# Shaping a nanobody against a Spo0A domain protein

The target was a sporulation initiation factor Spo0A domain protein from Thomasclavelia, possibly just one domain of it. The site was a mostly helical surface bordered by a loop, and the binder was a nanobody of 116 residues.

Target sequence: MNREFSIVILPKDQMIEKNSRDKNIFIMKRLYEIFLSIGAPNHLNGFGYLVSAIKRSCSDIEILTEITKELYPSVAREYSTTSSRVEQSIRHIIKVIWSNGNLVELEKMFGYRAKHRPCNSEFISMVTDRLLSEYKIYNE

Starting nanobody: QLQLVESGGGLVQAGGSMRLSCAASGSISAYHMGWHRQAPGKQRELVAAIGLHITHYDDSVKGRFTISRDNTKNTVYLQMNSLKVEDTAVYYCARQRYFYDGYAYWGQGTQVTVSS

Every structure and every effect on binding here was a computed estimate, and none was measured. Residues were numbered sequentially along each chain, not by an antibody scheme.

At the start, the binder's CDR1 and CDR2 loops gathered around target Asp129, which took hydrogen bonds from His32 and the backbones of Leu52 and His53. In CDR3, Tyr98 rested on target Arg130 and Tyr100 on target Gly111.

## The binding loops around the target's last helix

The first trial changed leucine 52 to tryptophan in CDR2, which was predicted to render the binder far less potent than the starting design. Besides its backbone hydrogen bond, leucine had nestled against target Leu132 and Ser133. With tryptophan, the binder could not be placed reliably. Perhaps the large indole ring had no room against the helix.

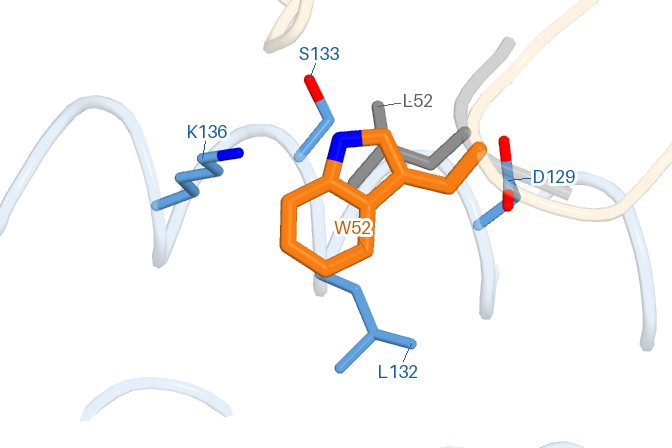
Leucine 52 to tryptophan, with the old side chain in gray, the new one in orange, and target Asp129, Leu132, Ser133 and Lys136 in blue. These views use one predicted model apiece and draw its polar contacts as dashes; the text counts only contacts that most of the models share.

The phenylalanine 99 to leucine variant, in CDR3, was set against the starting design, and its computed binding was superior. Phenylalanine had only grazed target Lys108. In a shifted pose, leucine brushed target Arg30, Arg130 and Glu134, while binder His32 settled against target Asp129. The smaller side chain may have let the whole binder seat itself better. Leu99 was carried forward.

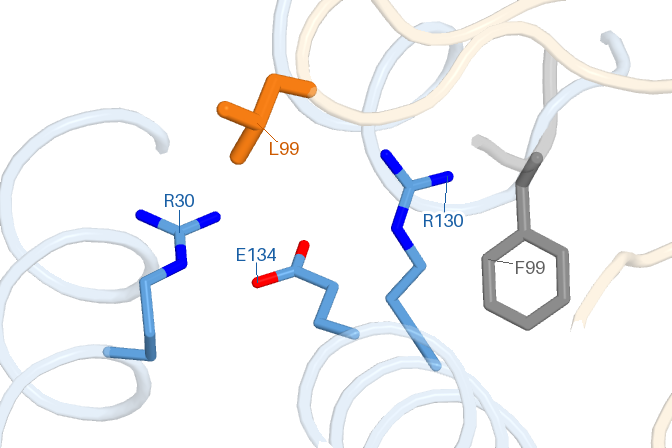
Phenylalanine 99 to leucine near target Arg30, Arg130 and Glu134, with the old binder laid onto the new pose.

Swapped into the best design so far, histidine 32 to tyrosine in CDR1 severely impaired predicted binding. Tyrosine kept the hydrogen bond to target Asp129, added one to the backbone of Arg130, and leaned on Arg130 and Ser133. But the binder moved, gaining CDR3 contacts with target Phe110 and Gly111 while framework Leu46 left target Tyr112. Accommodating the bigger ring may have cost more than the new contacts returned.

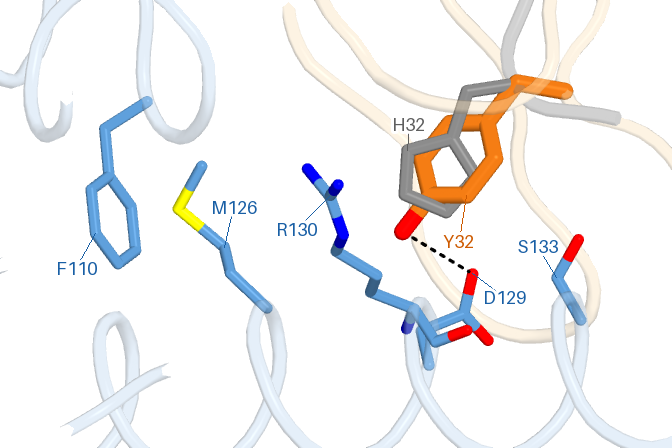
Histidine 32 to tyrosine, with target Phe110, Asp129, Arg130 and Ser133.

Applied to the same design, histidine 32 to threonine was binding-neutral in the prediction. The short threonine hardly reached target Asp129 and lost histidine's hydrogen bond, which suggested that this bond was dispensable. Histidine stayed.

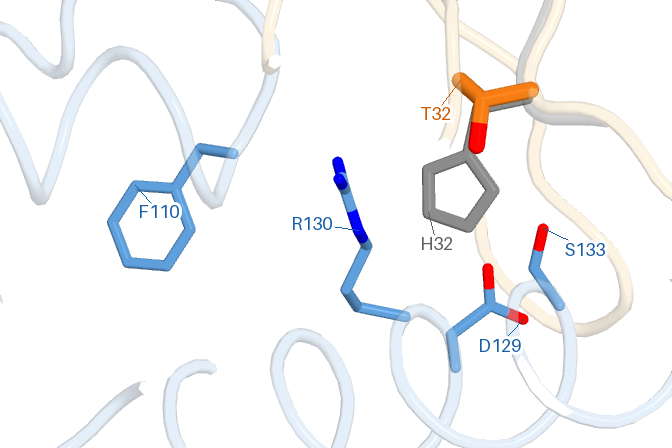
Histidine 32 to threonine beside target Phe110, Asp129, Arg130 and Ser133.

## Along CDR2

The glycine 51 to lysine substitution sharply reduced predicted affinity. Glycine had made only glancing contact with target Asp129, and the variant had no dependable pose. Lysine might seem a natural partner for aspartate, but glycine often occupies places with no space for a side chain, and this may have been one.

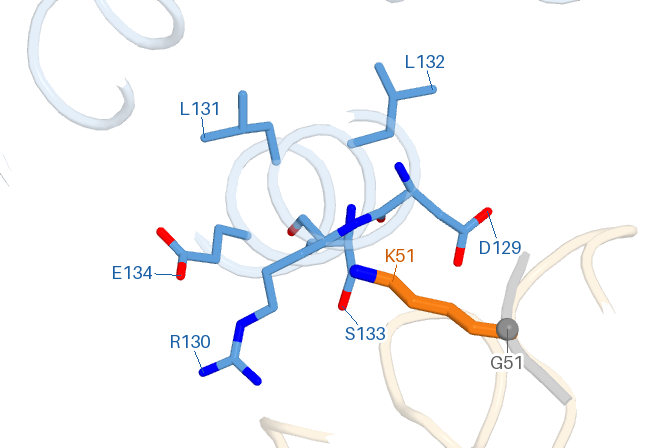
Glycine 51 to lysine, laid onto the earlier design's pose, with target Asp129 through Glu134.

With histidine 53 to valine, the design ranked far below the best design so far in computed binding. Valine preserved the contact with target Ile61 and the backbone hydrogen bond to Asp129, and also lay against Asp129. The pose shifted, bringing binder Ile54 onto target Arg113. These contacts did not explain the loss.

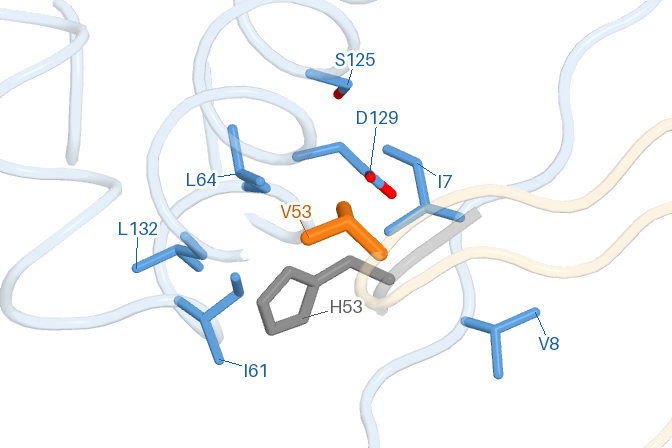
Histidine 53 to valine near target Ile61, Ser125, Asp129 and Leu132, with the old binder laid onto the new pose.

Changing aspartate 58 to arginine was expected to leave the binder far less potent. Aspartate had formed a salt bridge with target Lys115, whereas arginine, in a shifted pose, merely skimmed target Tyr112. The likely cause was the charge reversal, which replaced the lysine's negative partner with another positive group.

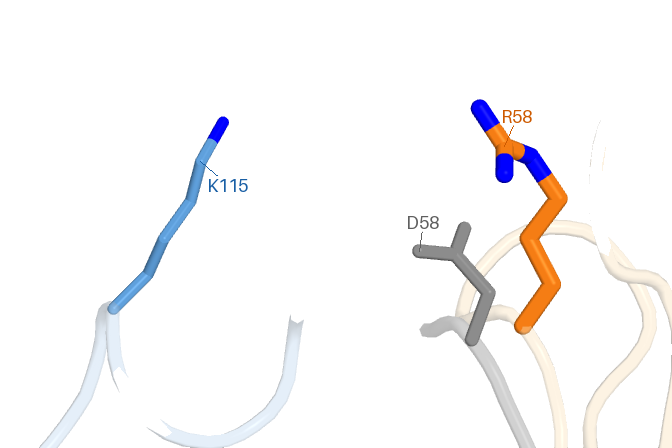
Aspartate 58 to arginine, with target Lys115.

## CDR3 and CDR1 toward the target's C-terminus

When the tyrosine 98 to proline variant was set against the best design so far, its modelled binding came out superior. Tyrosine had by then been lying on target Glu134 and Ile137. Proline kept only Ile137, the pose adjusted, and binder Gln96 met target Gly111. Because proline restricts the backbone, it may have held CDR3 in a more suitable shape. Pro98 joined Leu99.

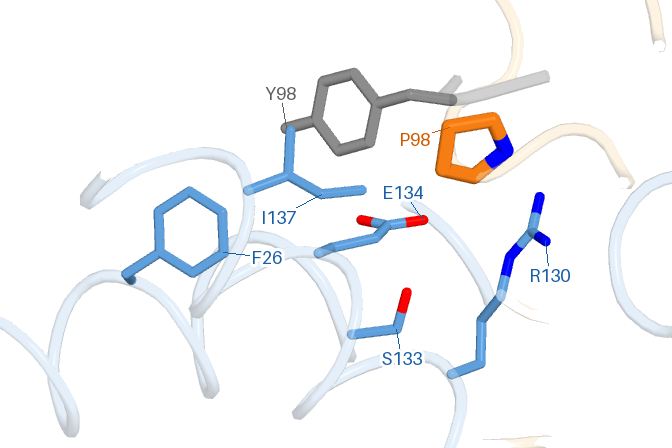
Tyrosine 98 to proline, with target Arg130, Ser133, Glu134 and Ile137.

Introduced into that new design, histidine 32 to arginine impaired computed binding. Histidine had bonded to target Asp129 and rested on Asp129 and Arg130. Arginine made a salt bridge with Asp129 and hydrogen bonds to the backbone of target Met109 and Phe110, and further hydrogen bonds appeared elsewhere. Yet the pose moved, as it had with tyrosine, again suggesting that a large residue fitted awkwardly here.

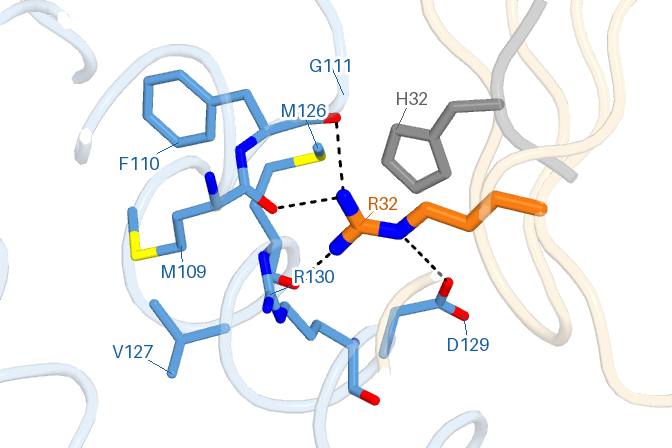
Histidine 32 to arginine among target Met109, Phe110, Asp129 and Arg130.

Applied in CDR1, serine 29 to glutamine made little difference to predicted binding. Serine had been just within reach of target Lys136 and Glu140, and the longer glutamine lay against Lys136. Contact with a flexible lysine at the edge of the site was apparently worth little, and serine remained.

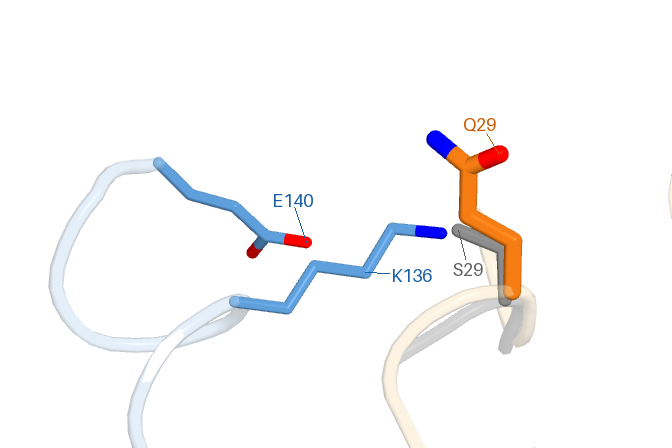
Serine 29 to glutamine, with target Lys136 and Glu140.

The arginine 97 to lysine substitution in CDR3 was about neutral for modelled affinity and was not kept. Arginine had made a backbone hydrogen bond to target Arg130, but had also put a positive charge near target Lys108. Lysine made no lasting contact, so losing an attraction may have balanced losing a repulsion.

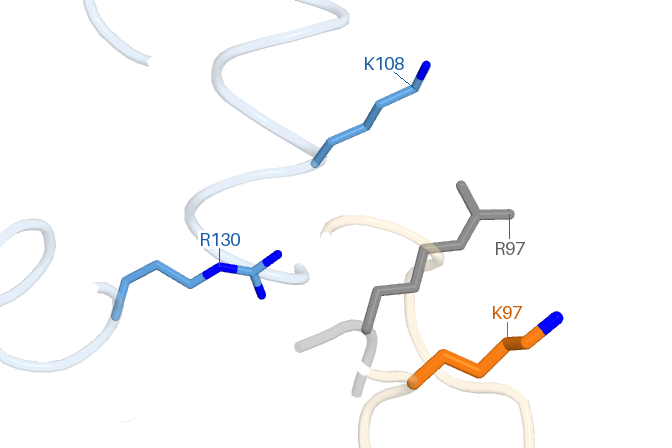
Arginine 97 to lysine, with target Lys108 and Arg130.

## The binder's histidines beside target Asp129

With histidine 53 to valine, tried again now that Pro98 was present, the binder was predicted to rank below the best design so far. Both residues touched target Ile61 and Asp129 and made the same backbone hydrogen bond. Binder Asp101 gained contact with target Lys108, so again no lost contact accounted for the result. Since the pose moved in both valine trials, histidine may have helped orient CDR2.

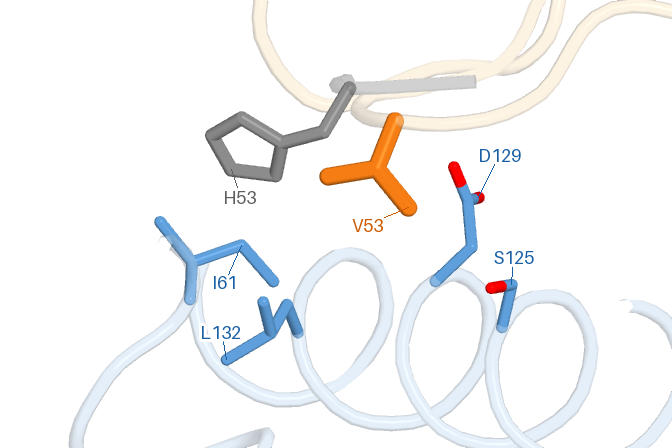
Histidine 53 to valine, with target Ile61, Ser125, Asp129 and Leu132.

Changing histidine 32 to glutamine was predicted to leave the binder about equally potent. Glutamine traded the contacts with target Asp129 and Arg130 for a hydrogen bond to the backbone of target Phe110, and binder Tyr103 reached target Gly111. Like threonine, it left the pose in place, so modestly sized polar residues seemed interchangeable here. Histidine was retained.

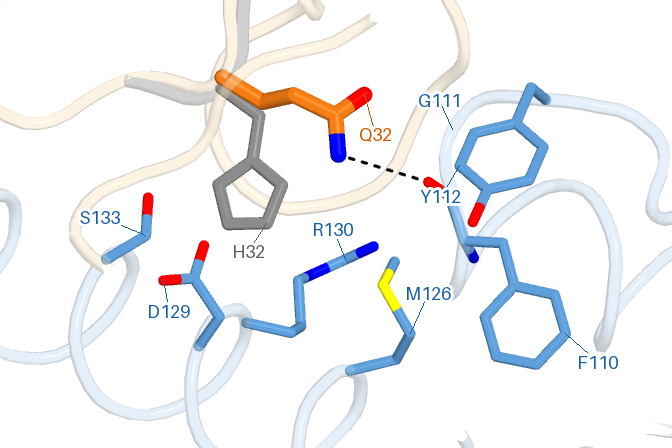
Histidine 32 to glutamine near target Phe110, Gly111, Asp129 and Arg130.

## CDR3 opposite target Arg130

The arginine 97 to aspartate variant was compared with the best design so far, and its computed binding was practically indistinguishable. Aspartate itself held no consistent contact. Elsewhere, binder Asp101 formed a salt bridge with target Lys108 and binder His56 a hydrogen bond to target Tyr112, while some packing against target Gly111, Tyr112 and Glu134 disappeared. Gains and losses may have cancelled, and the change was not adopted.

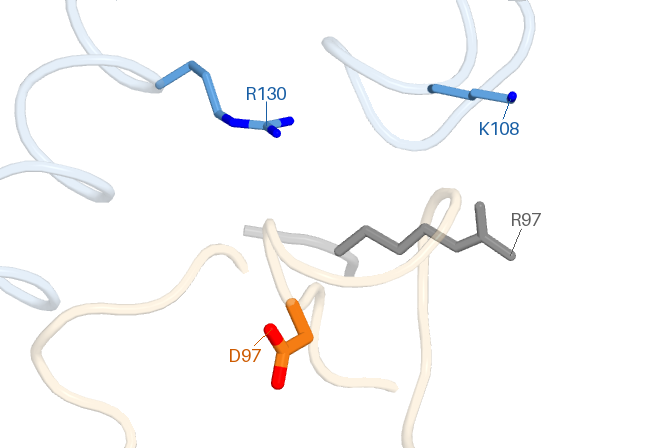
Arginine 97 to aspartate beside target Lys108 and Arg130.

Swapped into the best design so far, arginine 97 to proline boosted predicted binding. Proline gave up the backbone hydrogen bond and scarcely touched target Arg130, but binder Leu99 now pressed against Arg130 and made a backbone hydrogen bond to target Glu134. Removing the positive charge had not been enough with aspartate, so the benefit probably came from loop shape. Pro97 was carried forward.

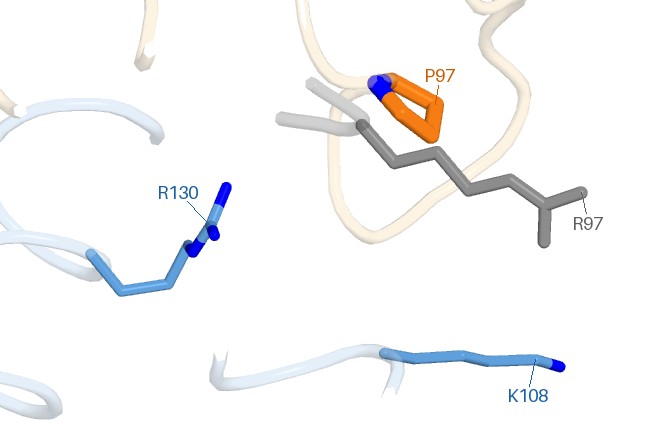
Arginine 97 to proline, with target Lys108 and Arg130.

Applied to that design, proline 98 to histidine disfavored modelled binding. Both residues rested on target Ile137, so the contacts offered no explanation. Proline had now outranked both tyrosine and histidine here, consistent with a preference for a compact residue that constrained the backbone.

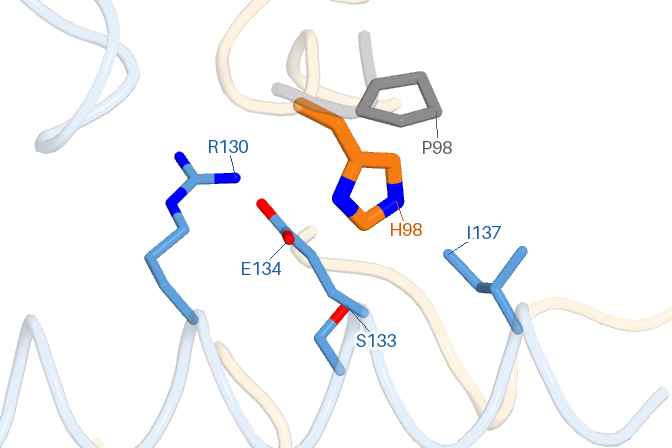
Proline 98 to histidine, with target Arg130, Ser133, Glu134 and Ile137.

## The interface as a whole

The best design overall carried arginine 97 to proline, tyrosine 98 to proline and phenylalanine 99 to leucine. Its predicted binding was far better than that of the starting design, and its interface was modelled with confidence.

Final nanobody: QLQLVESGGGLVQAGGSMRLSCAASGSISAYHMGWHRQAPGKQRELVAAIGLHITHYDDSVKGRFTISRDNTKNTVYLQMNSLKVEDTAVYYCARQPPLYDGYAYWGQGTQVTVSS

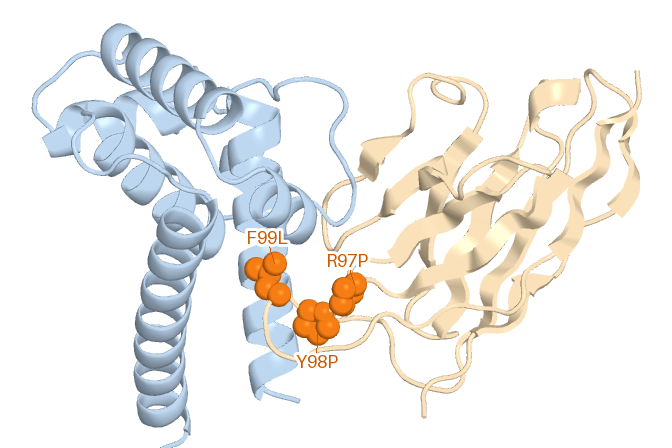
The final complex, with the target in pale blue, the binder in pale orange, and side chains that differ from the start as orange spheres.

So what did this target want? The predictions favored a CDR2 fitted closely around target Asp129, with glycine at 51, leucine at 52 and histidine at 53, the latter two bonding to it through their backbones. They favored a negative charge at binder position 58, opposite target Lys115, and a polar residue of modest size at 32. Binder Ala30, Tyr31 and Ile54 also lay along the helix, and binder Leu46, Ala49 and His56 met target Tyr112, though none of these was varied.

In CDR3, the predictions favored prolines at 97 and 98, followed by a leucine lying against target Ile34, Arg130 and Glu134. They argued against lysine at 51, tryptophan at 52, valine at 53, charge reversal at 58, bulky residues at 32 and aromatic rings at 98. An added hydrogen bond or salt bridge did not guarantee better predicted binding, and the gains appeared to come from how CDR3 was shaped and seated.